Mutations in a minibinder against bacilliredoxin BH1716

The target was bacilliredoxin BH1716 from Halalkalibacterium halodurans.

Target sequence: MSMHYEDYMRQVVEPMRRELTERGFKELLTPEEVEQYMESAEGTTLVVINSVCGCAAGLARPAAVTSLAHDKHPDHLVTVFAGQEKEATAKMREYLAPNPPSSPSMALFKGKELVHFIPREEIEGAEPEALIRRLAMAYNEHCE

Starting binder sequence: HRPMTPSERRLERILAIQRRARRIARRLAPRQLRRYERSLGHKLPPRQRRRQGMQFVTSIAVGLLGRMLPDQ

All structures and outcomes described here were predicted by computation, and none was tested experimentally.

(1) The S59→Y form of the binder was predicted, with some doubt, to grip the target less tightly than the starting design. S59, in the binder's second helix, had only grazed target E19, and the variant could not be placed reliably on the target. The aromatic ring may have been too bulky for the site. The starting design remained the template, the best design so far.

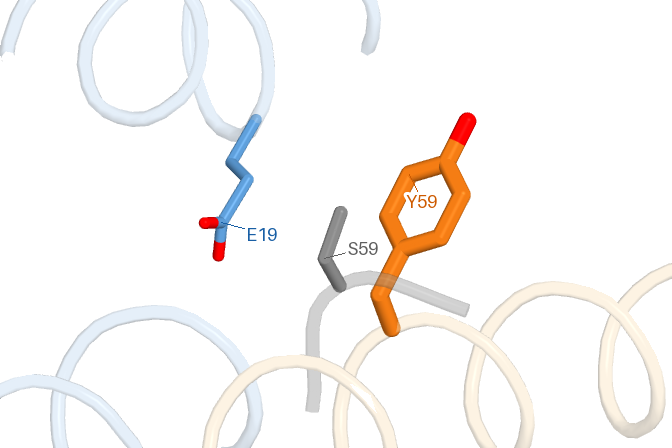
Binder mutation S59→Y beside target E19, with the old side chain in gray, the new one in orange and the target residue in blue. Dashes in these pictures mark polar contacts in a single prediction; the text goes by what most predictions agree on, which may be fewer bonds.

(2) Predicted affinity following L15→Y, R19→K and G66→T turned out lower. In the binder's first helix, L15 had rested against target E129, I132 and R133, and R19 had formed a salt bridge with E129. Binder G66, in the second helix, had lightly brushed target R23. No dependable binding geometry emerged, and the loss could not be assigned to any one mutation. All three were discarded.

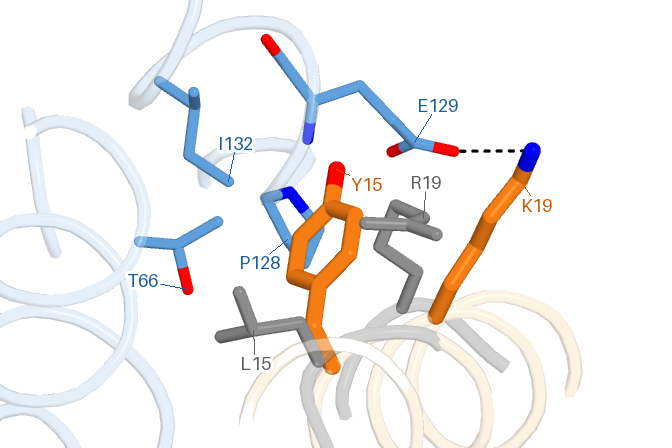
Binder mutations L15→Y and R19→K near target T66, P128, E129 and I132, with the old binder superimposed on the new pose.

(3) Swapped into the template, V62→S probably impaired modelled binding and was not kept. Binder V62, in the second helix, had packed against target E19 and P62 and made a backbone hydrogen bond with R23. A small, polar serine would cover the proline ring less well, although the variant's placement was too uncertain to confirm this.

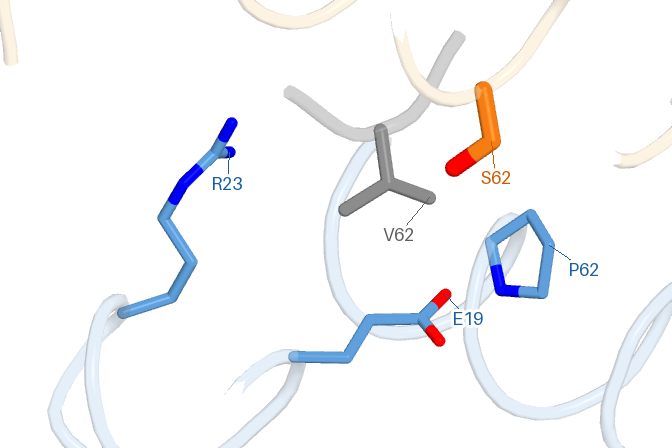
Binder mutation V62→S with target E19, R23 and P62.

(4) The next variant carried E12→Y; its computed affinity decreased relative to the template. Binder E12, in the first helix, had formed a salt bridge with target R133, which a neutral tyrosine could not reproduce. The missing charge pair was a plausible cause, but the variant gave no trustworthy arrangement to inspect. Glutamate was retained.

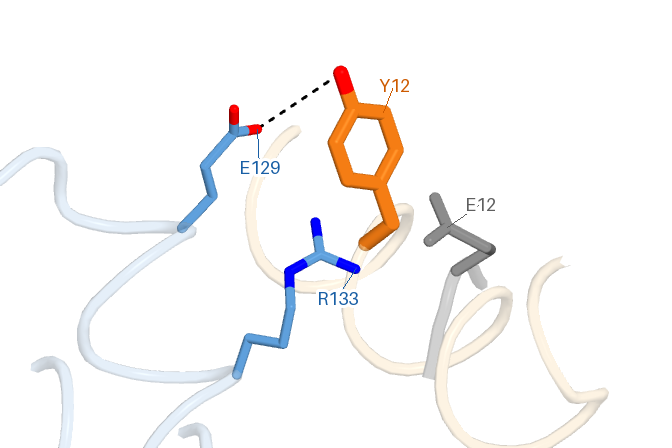
Binder mutation E12→Y with target E129 and R133.

(5) The model indicated that L15→E weakened the interface, so the template stood. Binder L15 had lain against target I132, E129 and R133, whereas the variant found no well-defined position. Glutamate would have brought a negative charge against a hydrophobic side chain and close to the acidic E129, both presumably unfavorable.

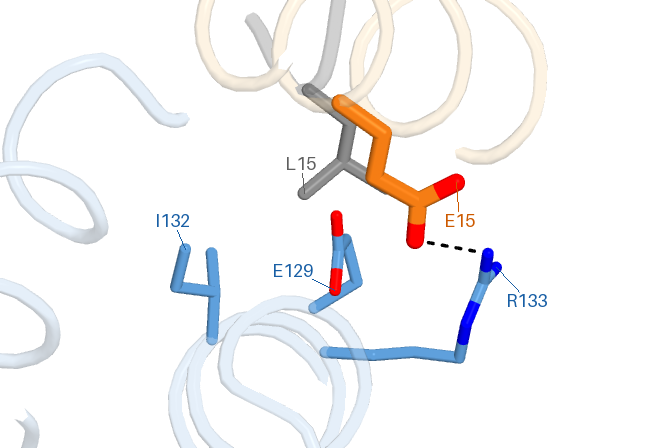
Binder mutation L15→E with target E129, I132 and R133.

(6) The L15→I form was predicted to grip the target far more tightly and became the template. Isoleucine, hydrophobic like leucine but branched nearer the backbone, touched the same target residues, E129, I132 and R133. Elsewhere, binder I14 gained contact with target T66 and H70, and binder M54 with target C55. The binder may have settled differently as a whole, since the partners of position 15 did not explain so large a gain.

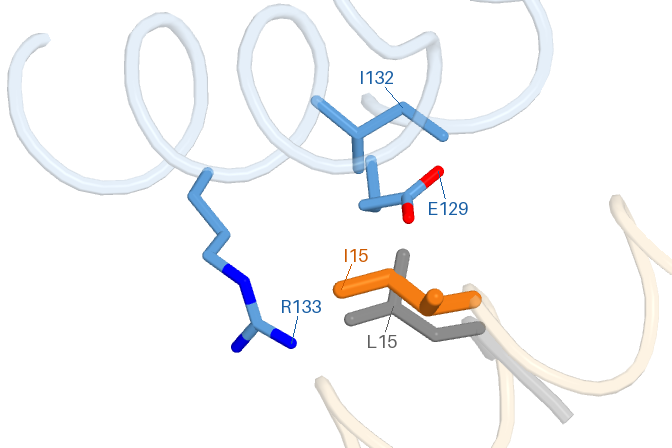
Binder mutation L15→I with target E129, I132 and R133.

(7) Modelled affinity following I14→L, T58→S and S59→T came out slightly higher, and all three were carried forward. In the binder's first helix, L14 kept the contacts with target A69 and H70 but not T66. In the second, S58 still touched target G58, gave up P62 and formed a hydrogen bond with E19. Binder T59 added another to E19 while preserving the backbone bond. Binder L65 and L69 also reached target P62 and V65, respectively. Hydroxyl groups suit a carboxylate, so the bonds to E19 may have helped, but the mutations arrived together and none could be credited alone.

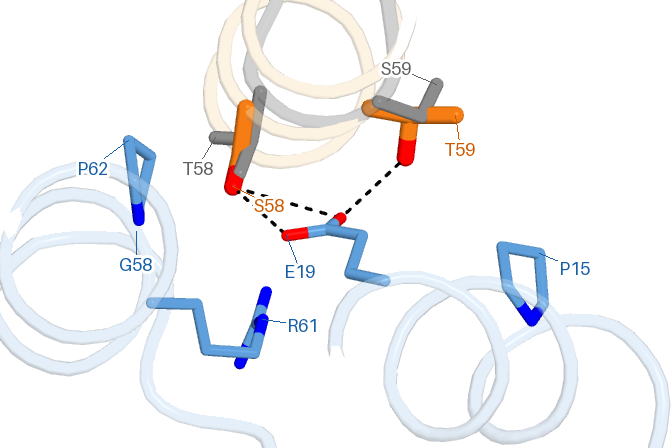
Binder mutations T58→S and S59→T with target P15, E19, G58, R61 and P62.

(8) Introduced into this template, Q55→H severely impaired predicted binding and was rejected. Binder Q55, in the second helix, had packed against target M16 and hydrogen-bonded to both E19 and R61, an amide being able to donate and accept at once. Histidine kept a bond to E19 and lay against P15 and E19, but lost M16 and R61. The hydrogen bonds from binder S58 to target E19 and from binder R10 to the backbone of target A69 also disappeared, while packing shifted elsewhere. The polar ring may have unsettled the surrounding network.

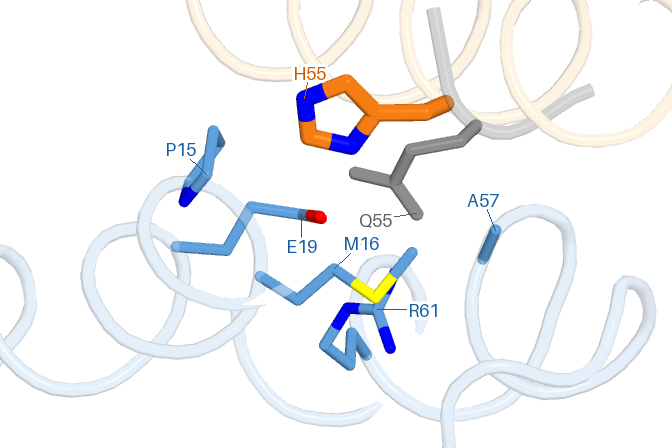
Binder mutation Q55→H with target P15, M16, E19, A57 and R61.

(9) With S7→R on the binder, computed affinity roughly matched that of the template. Near the start of the first helix, S7 had hydrogen-bonded to target D71. Arginine made a salt bridge there and lay along target H70, D71 and K72, but its charge came close to that of K72. Binder R10 again lost its bond to the target backbone. These gains and costs may have cancelled, and serine stayed.

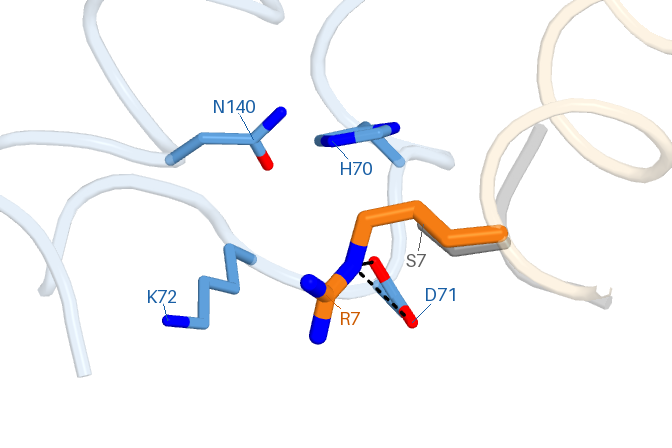
Binder mutation S7→R with target H70, D71, K72 and N140.

(10) According to the model, Q18→H slightly strengthened the interface, and it entered the template. Binder Q18, in the first helix, had touched target T66 and I132. Histidine kept both, reached P62 and formed a hydrogen bond with T66, while binder L65 gained contact with target V65. A ring offering both a flat face and polar nitrogens appeared to suit this mixture of nonpolar surface and a hydroxyl group.

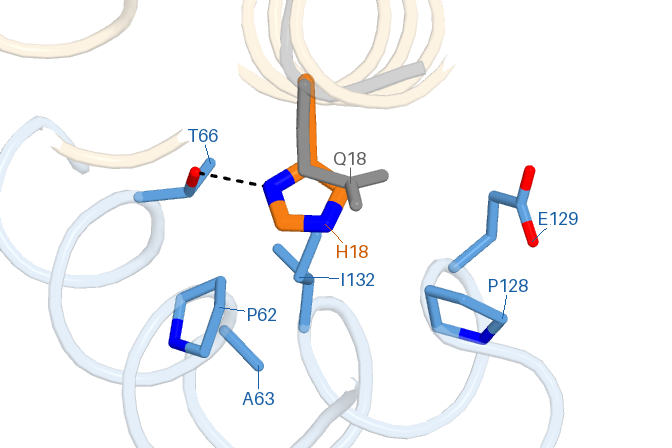
Binder mutation Q18→H with target P62, A63, T66, P128, E129 and I132.

(11) The I15→L form, which restored the starting residue, was expected to grip the target about as tightly as the template. Both isomers contacted target E129, I132 and R133. Binder V62 gained a backbone hydrogen bond with target R23, and binder Q48 lost its bond to target Y8. Isoleucine was kept, but its earlier large advantage apparently depended on the rest of the binder, which had since changed.

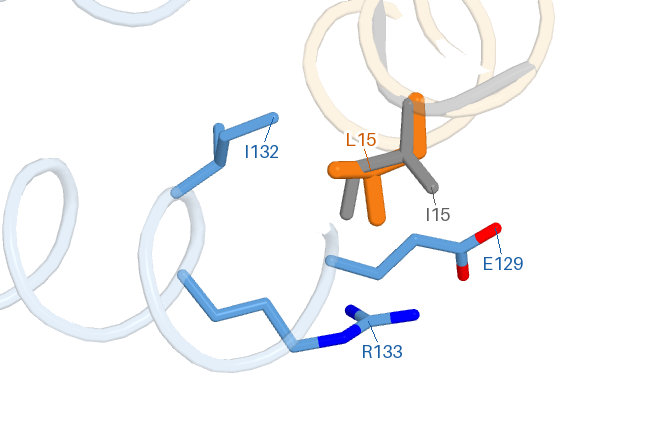
Binder mutation I15→L with target E129, I132 and R133.

(12) Predicted affinity after E12→Y, L14→Y and Q48→M proved lower, and none was adopted. Binder Y12 lost the salt bridge to target R133 and found no lasting partner. Binder Y14 kept target A69 and H70, added T66 and I132, and hydrogen-bonded to H70. In the second helix, M48 replaced a hydrogen bond to target Y8 with packing. Among other shifts, binder L11 left target A136 and binder L65 left target V65. E12→Y had been unfavorable alone in the starting design and was a likely contributor, while the effects of the other two remained unresolved.

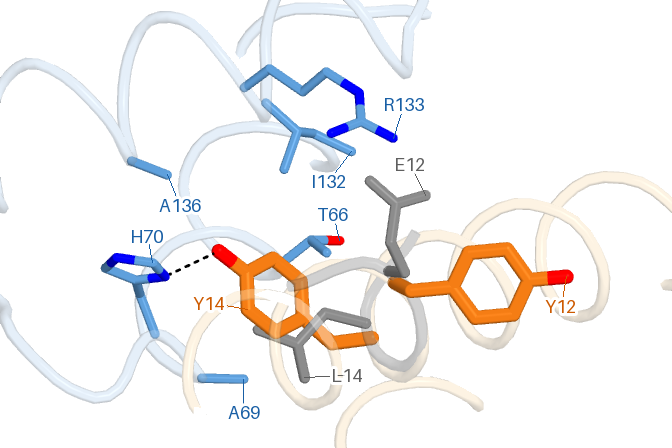
Binder mutations L14→Y and E12→Y with target T66, A69, H70, I132, R133 and A136.

(13) Placed in the template, the reversion L14→I did not appreciably alter modelled binding. Isoleucine touched target T66 in addition to A69 and H70. Changes elsewhere ran both ways, with binder R10 gaining a salt bridge to target D71 and binder Q48 losing its bond to target Y8. Either aliphatic side chain seemed adequate here, and leucine remained.

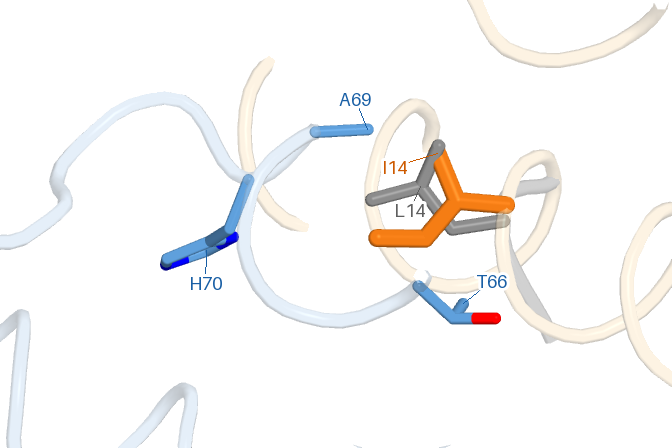
Binder mutation L14→I with target T66, A69 and H70.

(14) Another variant carried Q55→F; its predicted affinity was about level with that of the template, which was retained. Phenylalanine gave up the hydrogen bonds to target E19 and R61, but kept M16 and spread onto V12 and P15. Binder S58 picked up a bond to target R61, and binder Y36 met target Q11. Broader hydrophobic contact and the replacement bond may have supplied the compensation that histidine had lacked. Ring bulk alone thus seemed an unlikely reason for the histidine result.

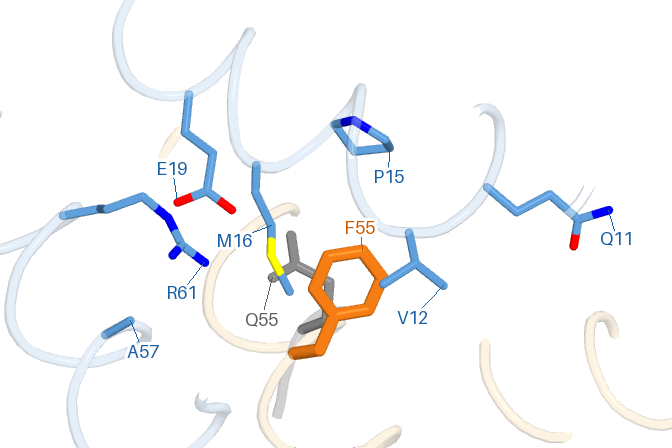
Binder mutation Q55→F with target Q11, V12, P15, M16, E19, A57 and R61.

(15) The model indicated that S7→N, R10→H and H18→Q together weakened the interface, and they were set aside. In the first helix, binder N7 kept the hydrogen bond to target D71. Binder H10 still bonded to the backbone of target A69 but no longer leaned on D71. Binder Q18 touched target T66 and I132 but lost P62 and the bond to T66. Losing H18 was consistent with its earlier slight benefit, although the share of each mutation was unknown.

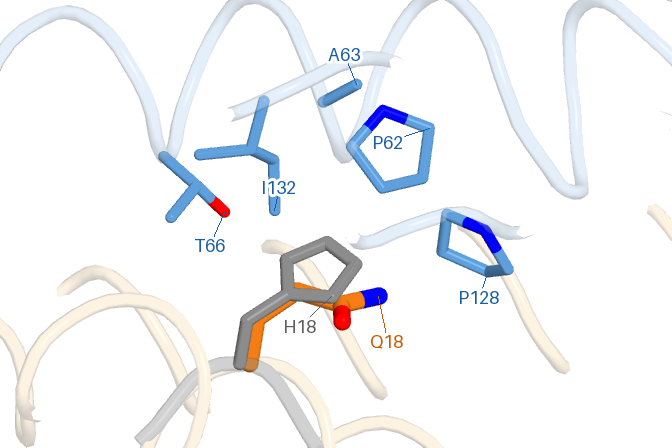
Binder mutation H18→Q with target P62, A63, T66, P128 and I132.

The best design overall was variant 10, which carried I14→L, L15→I, Q18→H, T58→S and S59→T. It was predicted to bind far better than the starting design, with a confidently modelled interface.

Final binder sequence: HRPMTPSERRLERLIAIHRRARRIARRLAPRQLRRYERSLGHKLPPRQRRRQGMQFVSTIAVGLLGRMLPDQ

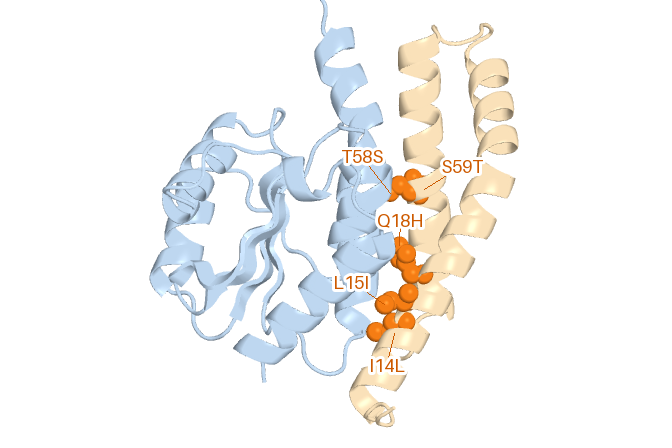
The whole final complex, with the target in pale blue, the binder in pale orange and the side chains that differ from the start as orange spheres.

On the binder's first helix, the predictions favored aliphatic side chains at position 14, against target A69 and H70, and at position 15, against target I132 and its neighbors. Leucine and isoleucine served about equally at either position in the final template. Histidine was slightly preferred to glutamine at 18, where it packed against and bonded to target T66. Binder E12 and R19 supplied complementary charges for target R133 and E129, whereas arginine at 7 brought no net gain.

On the second helix, the predictions favored valine at 62 over target P62, and either glutamine at 55 for hydrogen bonding or phenylalanine for hydrophobic packing. Small hydroxyl side chains at 58 and 59 engaged target E19 in the best design. The predictions argued most strongly against histidine at 55, plainly against glutamate at 15 and tyrosine at 12, and tentatively against tyrosine at 59 and serine at 62.